# A nanobody against the helical face of an ether degradation protein

The surface covered by this nanobody lies on the ethyl tert-butyl ether degradation protein from Hyphomicrobiales, of which the sequence below may be a single domain. The patch is mostly helical, with a smaller contribution from strands, and mixes acidic, basic and nonpolar side chains. All structures and changes in binding described here were computed, and none was checked by experiment.

Target sequence: MYTRCAIFEGQITPGREDEFFKAVEERLLPLWKQMPHAEAVRVLRAVRHDPDAPPVAMMQEIDYPSLEAIDEALASPIRTQARAVTEDIVKMFTGRFYHIVYKRQAGS

Starting nanobody: QVQLVESGGGLVRTGGSLRLSCAASGSDFDIRFAKWYRQAPGLQREWIATIFRSGKVKYASSVEGRFTGSRENEETVYLYLNNLEPEDTAVYYCEVFNLFTDEDYWGQGTQVTVSS

Backbone model:
């Protein structure tokens, strides 16, 4: 059981935070739910952080059954569409986004 | 800068075989997956195979059984074209996804011509 996380480290354009998340929910979330082998999709909005933590605006999570399932998802046309929409939406964002794949070691 | 170079195209008779290669060069590169496409004059580009980092390969039904994809190493993949027919005449392209940059790269293509 694996979770691929996209971490949006940086800042949403001040005053456009609700617009940013509305665009994510309306335009990206439907595509992310269509990713091959995706078992769950979560969008997390940062509301509080430790003073020394990196400024993270959003984390997106997709659960997959295997590393091979992730590679198949990334090779799909759906991923290409989602990337294009992401590139448009991040015009309201300053920073970088990157991915970390976690193996789920514990919890239910 | 990363460069992709396809090679191995050429003129071959019906029933012949070719090996195409797609090699990345430049700074740190590890192919997470590679896709082979082909485009004949006047037609849309056709997906023909996807080679995953694990070495697994998925094929279009039009080429399954005749074409074999393989991963040589982190920077190089092959496509073996067997039992070639005139209908296989096209420019063959590779698209690779680099593990380290999370970006797609395209080569310039290599011409395959199959004569009667």
């Amino acid at each position: 059981m694996y979770t691929r996380c996209a971490i949006f480290e940086g800042q949403i354009t001040p005053g456009r935070e609700d617009e940013f998340f509305k665009a994510v929910e309306e335009r990206l979330l439907p595509l992310w739910k269509q990713m091959p082998h995706a078992e769950a999709v979560r969008v997390l909005r940062a509301v509080r952080h430790d003073p020394d933590a990196p400024p993270v605006a959003m984390m997106q999570e997709i659960d997959y059954p295997s590393l091979e399932a992730i590679d198949e998802a990334l090779a799909s046309p759906i991923r290409t569409q989602a990337r294009a929409v992401t590139e448009d939406i991040v015009k309201m964002f300053t920073g970088r986004f990157y991915h970390i794949v976690y193996k789920r070691q514990a919890g239910s | 800068q990363v460069q992709l170079v396809e090679s191995g195209g050429g003129l071959v008779r019906t029933g012949g075989s070719l090996r195409l290669s797609c090699a990345a060069s430049g700074s740190d590169f590890d192919i997470r997956f590679a896709k082979w496409y082909r485009q004949a004059p006047g037609l849309q580009r056709e997906w023909i195979a996807t080679i995953f980092r694990s070495g697994k390969v998925k094929y279009a039904s039009s080429v399954e059984g005749r074409f074999t994809g393989s991963r040589e190493n982190e920077e190089t993949v092959y496509l073996y074209l067997n039992n070639l027919e005139p209908e296989d005449t096209a420019v063959y392209y590779c698209e690779v996804f680099n593990l380290f940059t999370d970006e797609d790269y395209w080569g310039q293509g290599t011409q395959v011509t199959v004569s009667s």

Residues are numbered sequentially along each chain, without an antibody numbering scheme. Every swap was made in the nanobody, and each trial was compared with the parent sequence, meaning the best design up to that point.

## The three binding loops

The first trial made the swap F52R in CDR2. The starting nanobody could not be placed reliably on the target, so F52 had no known partners. Arginine was predicted to destabilize the complex. The variant's position was just as uncertain, leaving no contacts to interpret.

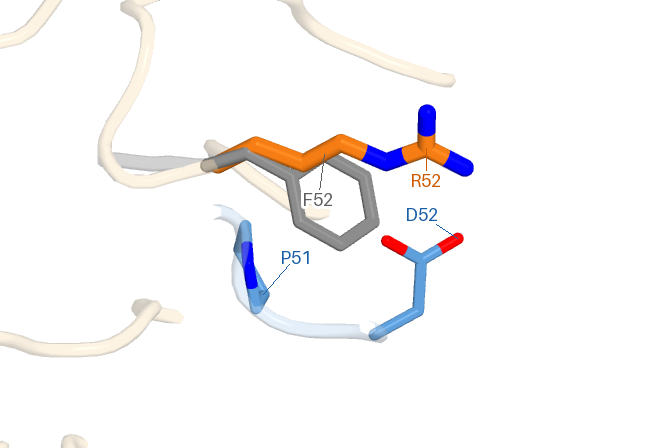
F52R near target P51 and D52, with the old binder laid onto the new pose; the old side chain is gray, the new one orange and target residues blue. Throughout, dashed lines are the polar contacts of just the one model drawn; the text goes by what most predictions agree on, which may be fewer bonds.

F29L shortened a CDR1 side chain whose contacts were likewise unknown. This swap was predicted to stabilize the complex greatly and entered the parent sequence. The nanobody now had a defined position, yet L29 made no consistent contact with the target. Any benefit was probably indirect, perhaps through the shape of the loop.

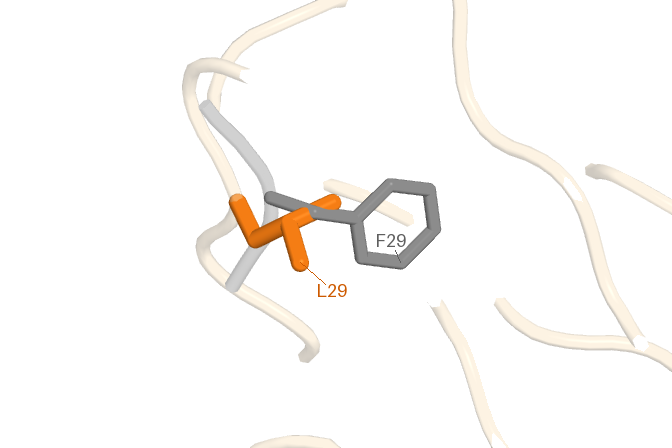
Close-up of F29L, with no target residue near enough to draw.

In CDR3, N98D put a negative charge on a residue with no lasting hold on the target. The complex was predicted to be destabilized. D98 found no partner either, so the contacts did not explain the loss.

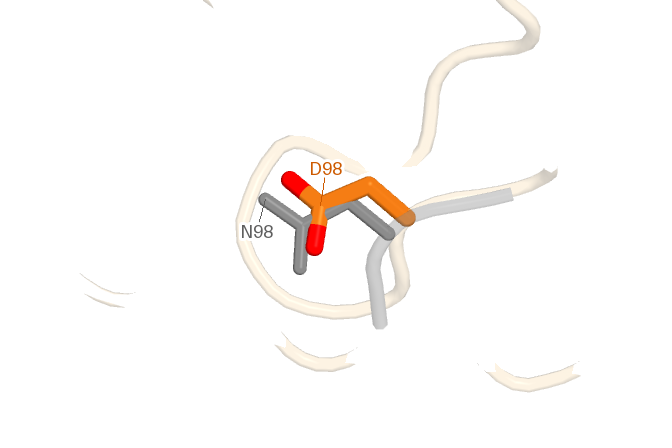
Close-up of N98D, with no target residue in range.

## The helix from target D71 to A75

R32H and K35W in CDR1 were tried together with K56A in CDR2. R32 had packed against target D71 and formed a salt bridge with it, K35 had rested on target A75 and hydrogen-bonded to its backbone, and K56 had paired with target E72. The combination was predicted to destabilize the complex severely. No reliable binding mode remained. Lost charge pairing and the bulk of tryptophan were both plausible causes, but could not be separated.

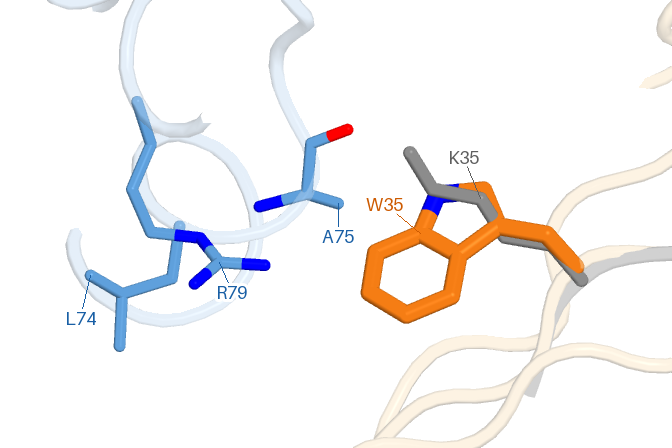
K35W beside target L74, A75 and R79, with the variant laid onto the earlier design's pose.

K35L changed only the lysine that bonded to the backbone of target A75. It was predicted to destabilize the complex. Leucine packed on target A75 and P77 but could not donate the hydrogen bond, and the nanobody shifted. Its Y37, W47 and T50 engaged target T80, P77 and A75, respectively, while its R32 and F52 let go of target D71. The lysine probably helped hold the loops in register on the helix.

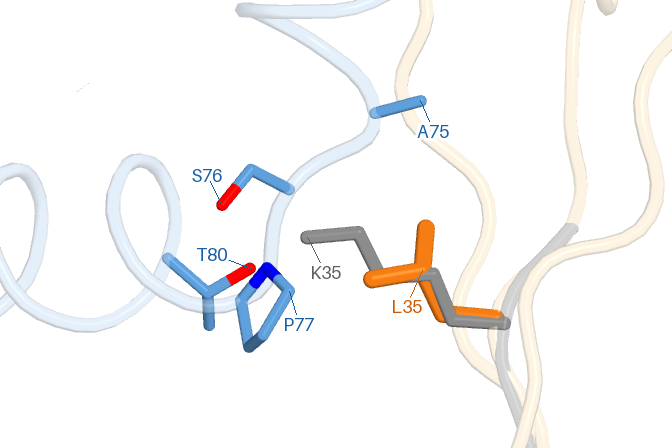
K35L with target A75, S76, P77 and T80, the old binder laid onto the new pose.

F33Y added a hydroxyl to the CDR1 ring that lay against target L74 and A75. The prediction was a destabilized complex. Tyrosine kept that packing and even gained hydrogen bonds to the target's L74 backbone and R79, so the contacts offered no clear explanation. Possibly the new bonds did not repay the cost of stripping water from the hydroxyl.

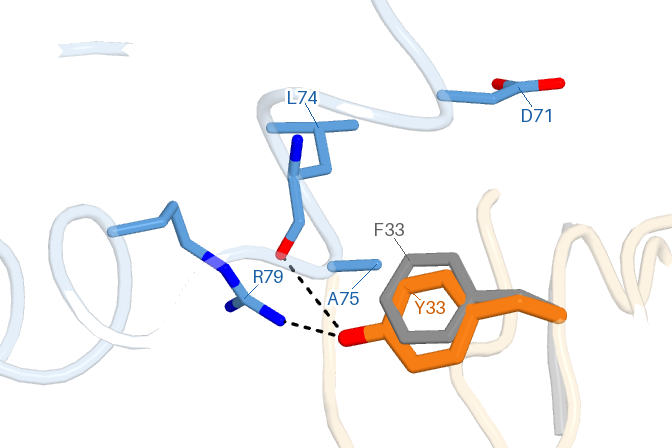
F33Y among target D71, L74, A75 and R79.

K58 in CDR2 formed a salt bridge with target E72, and the next trial tested K58N. Predicted stability was essentially unchanged, and the parent sequence was retained. Asparagine made no steady contact, suggesting that this bridge was dispensable, perhaps because the nanobody's K56 paired with the same glutamate.

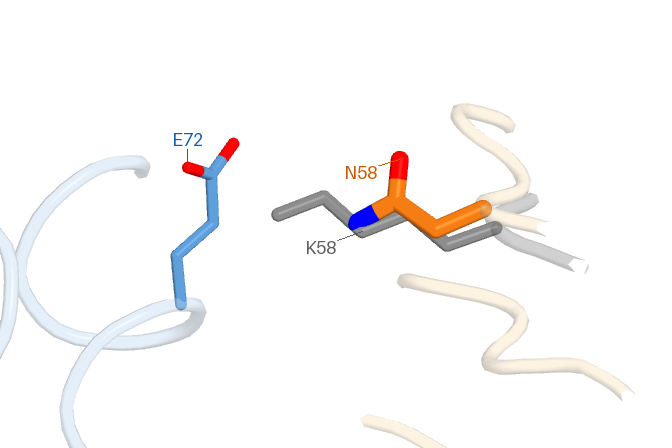
K58N beside target E72.

F33A removed the ring that covered target L74 and A75. A large destabilization of the complex was predicted, and the nanobody no longer settled in a dependable position. A methyl group presumably covered too little of this nonpolar patch. Together with the tyrosine result, this pointed to a preference for a large, wholly nonpolar side chain.

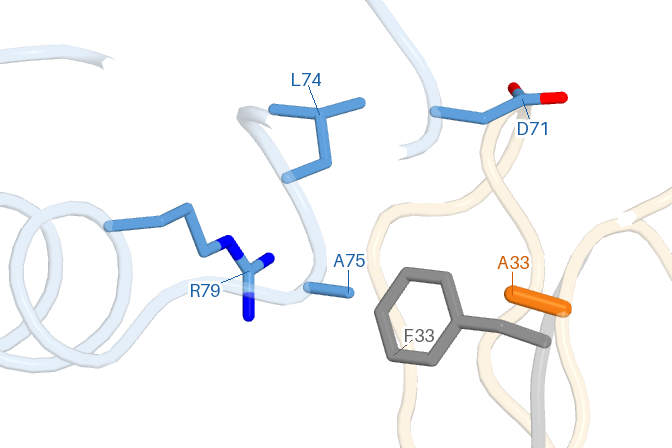
F33A with target D71, L74, A75 and R79.

F52R was then tried in the parent sequence carrying L29, where F52 lay across target D71, E72 and A75. The swap was predicted to destabilize the complex strongly. The variant could not be placed with confidence. Although two of those neighbours were acidic, a positive charge apparently could not substitute for a ring lying against the helix.

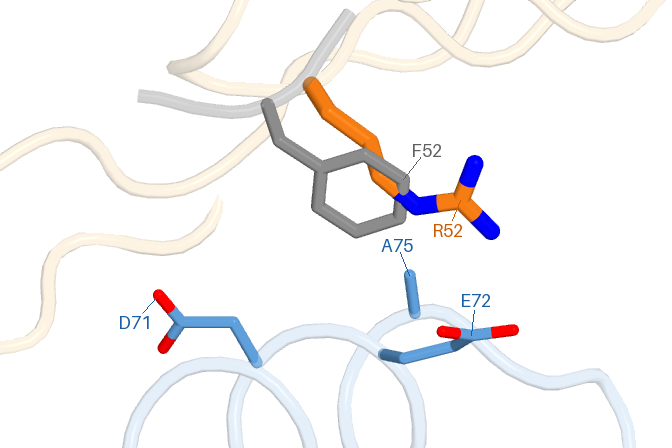
F52R against target D71, E72 and A75.

## The target's arginines and the adjoining helix face

F97E replaced a CDR3 phenylalanine that packed on target L74 and R79. Glutamate was predicted to stabilize the complex and was carried forward. E97 formed salt bridges with target R79 and R83, while the nanobody's D104 lost its bridge to R79. The nanobody's R32 gained packing on target L74, though it also came close to the like charges of target R4 and R79. A carboxylate probably suited this basic corner better than a ring did.

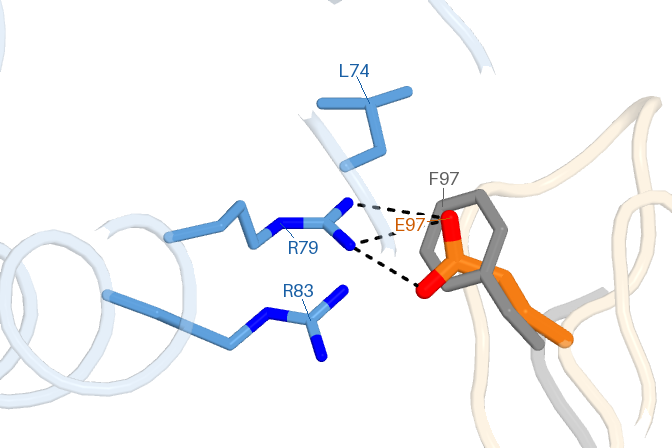
F97E with target L74, R79 and R83.

F33L, F52L and L99F came as a group. F33 had covered target L74 and A75, F52 had covered target D71, E72 and A75, and L99 in CDR3 had no persistent contact. Together they were predicted to destabilize the complex markedly. No trustworthy pose emerged. Shrinking both rings may have left the helix poorly covered, although no single swap could be blamed.

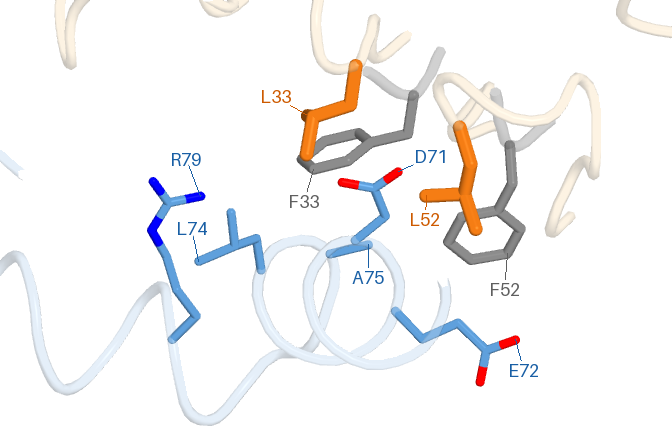
F52L and F33L with target D71, E72, L74, A75 and R79.

D104T altered the CDR3 aspartate that formed a salt bridge with target R83. The complex was predicted to be neither stabilized nor destabilized appreciably, and the swap was not kept. Threonine only grazed R83, and the nanobody's S54 lost a hydrogen bond to target E68. With E97 already paired to R83, a second acid there may have added little.

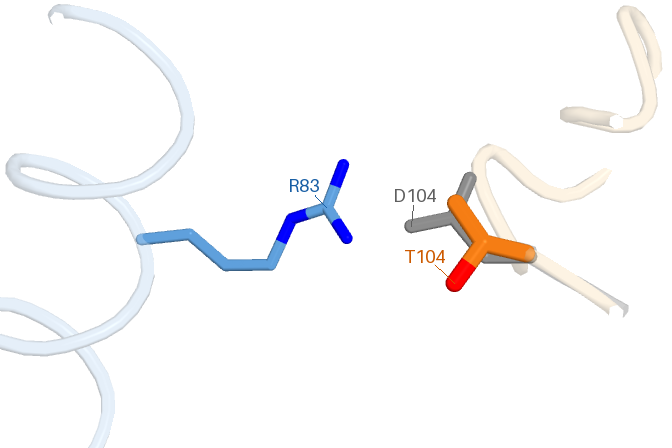
D104T beside target R83.

Another trial combined R32Y, K35R and F52Y. R32 had bridged to target D71 and packed on D71 and L74, close to the target's R4 and R79. K35 had bonded to the target's A75 backbone, and F52 had lain over its D71, E72 and A75. The set was predicted to destabilize the complex heavily, and the binding mode became uncertain. Two of the swaps looked conservative, but any of the three might have upset the fit.

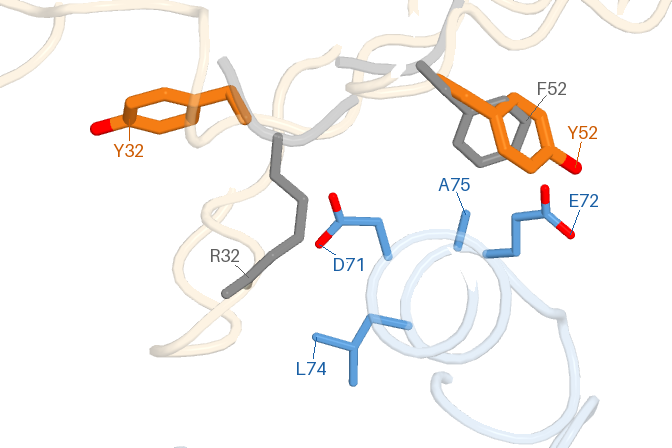
R32Y and F52Y with target D71, E72, L74 and A75, the variant laid onto the earlier design's pose.

F52W, N98D and D104N were introduced together. Beforehand, F52 packed on target D71, E72 and A75, N98 had no steady partner, and D104 paired with target R83. This combination was predicted to stabilize the complex, and all three swaps joined the parent sequence. W52 kept the packing and added a hydrogen bond to the target's D71 backbone, N104 hydrogen-bonded to R83, and D98 still made no steady contact. Elsewhere, the nanobody's K56 gained packing on target E72, and its S54 lost the hydrogen bond to target E68. Tryptophan offered an appealing explanation, since indole supplies both a broad face and a donor, but its contribution was not isolated. N98D had been unfavorable alone in an earlier parent sequence and may simply have been carried along.

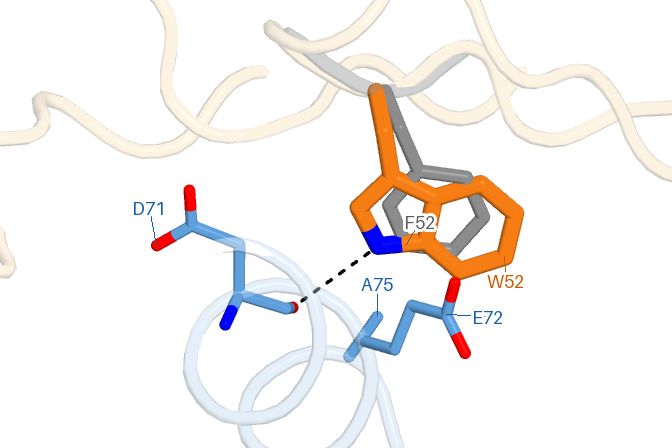
F52W against target D71, E72 and A75.

## The charged flanks and the CDR2 contact

K56E reversed the charge of the lysine that packed on target E72 and formed a salt bridge with it. The reversal was predicted to destabilize the complex. E56 sat near E72, so attraction had probably given way to repulsion.

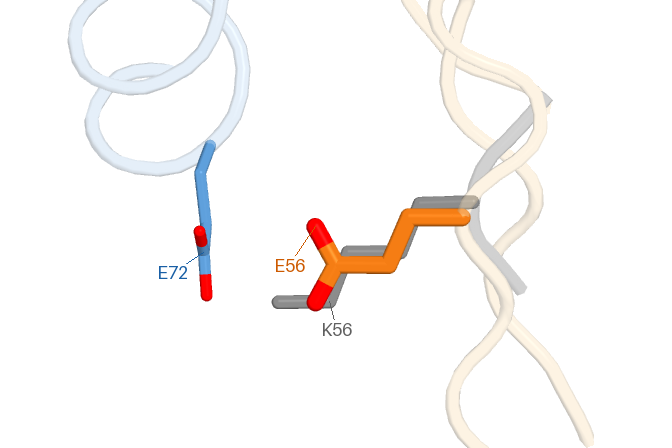
K56E beside target E72.

E97P replaced the glutamate paired with target R79 and R83. For this variant the complex was predicted to be greatly destabilized, with no dependable placement. Proline removed the charge and also restricted the backbone, so a distorted CDR3 may have compounded the loss of the salt bridges.

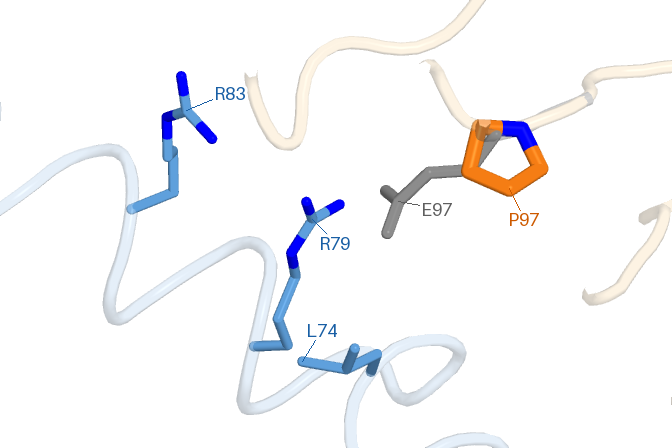
E97P with target L74, R79 and R83.

R53S shortened a CDR2 arginine that only brushed target D71. Serine was predicted to destabilize the complex. Its contact with D71 was equally marginal, so direct interactions did not account for the result. Longer-range attraction to the acidic end of the helix may have been lost.

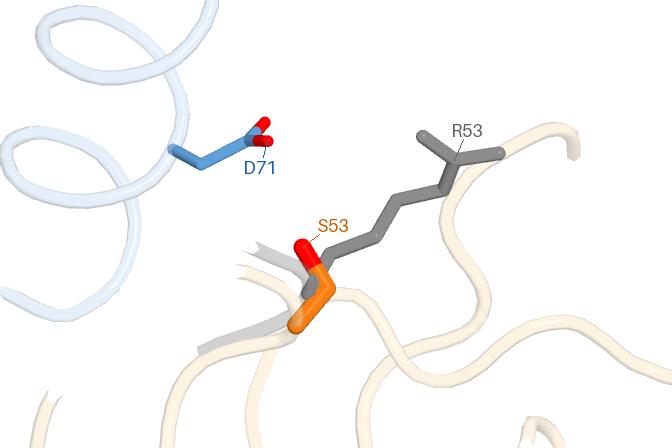
R53S near target D71.

W52N exchanged the indole, which covered target D71, E72 and A75 and bonded to the D71 backbone, for a small amide. A severe destabilization of the complex was predicted, and no reliable pose was found. Asparagine can also donate a hydrogen bond, which suggested that the broad ring surface was what this position needed.

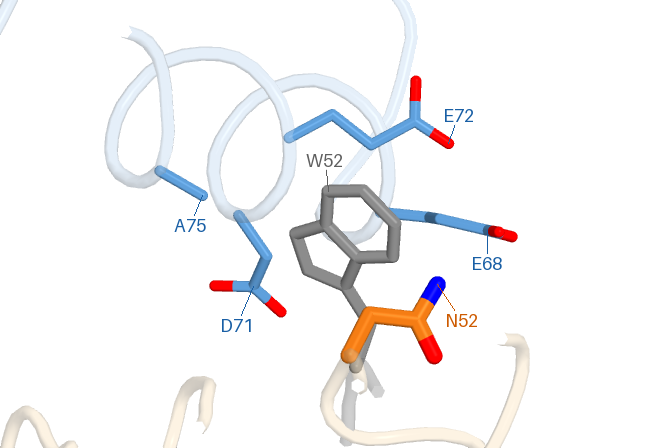
W52N with target E68, D71, E72 and A75.

## The whole interface

The best design carried F29L, F52W, F97E, N98D and D104N. It was predicted to form a far more stable complex than the starting nanobody, with a confidently modelled interface.

Final nanobody: QVQLVESGGGLVRTGGSLRLSCAASGSDLDIRFAKWYRQAPGLQREWIATIWRSGKVKYASSVEGRFTGSRENEETVYLYLNNLEPEDTAVYYCEVEDLFTDENYWGQGTQVTVSS

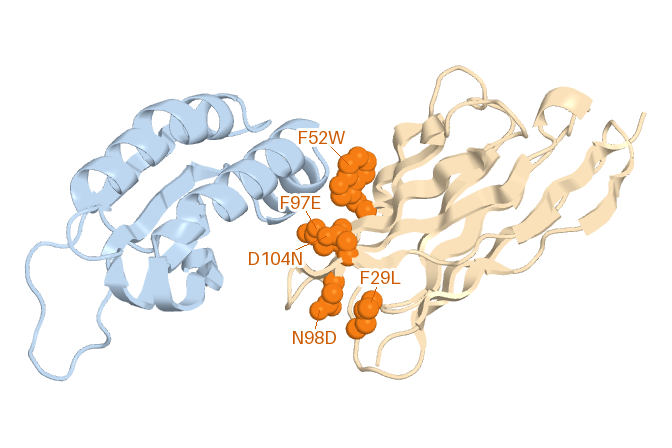
The final complex, with the target pale blue, the binder pale orange and side chains that differ from the start as orange spheres.

The predictions favored aromatic cover over the target helix from D71 to A75, with phenylalanine at nanobody position 33 and tryptophan or phenylalanine at 52. Beside these rings, K35 held the target's A75 backbone. Leucine was favored over phenylalanine at 29, despite making no steady contact.

Around that centre, the models favored complementary charge. On the acidic side, the nanobody's R32 and K56 paired with target D71 and E72, its S54 rested on target E68, and arginine was preferred to serine at 53. On the basic side, its E97 paired with target R79 and R83. Its D102, never varied, contacted target R4, R83 and H99, while positions 58 and 104 tolerated neutral polar residues.

The predictions argued against alanine or tyrosine at 33, arginine or asparagine at 52, leucine at 35, an acid at 56 and proline at 97.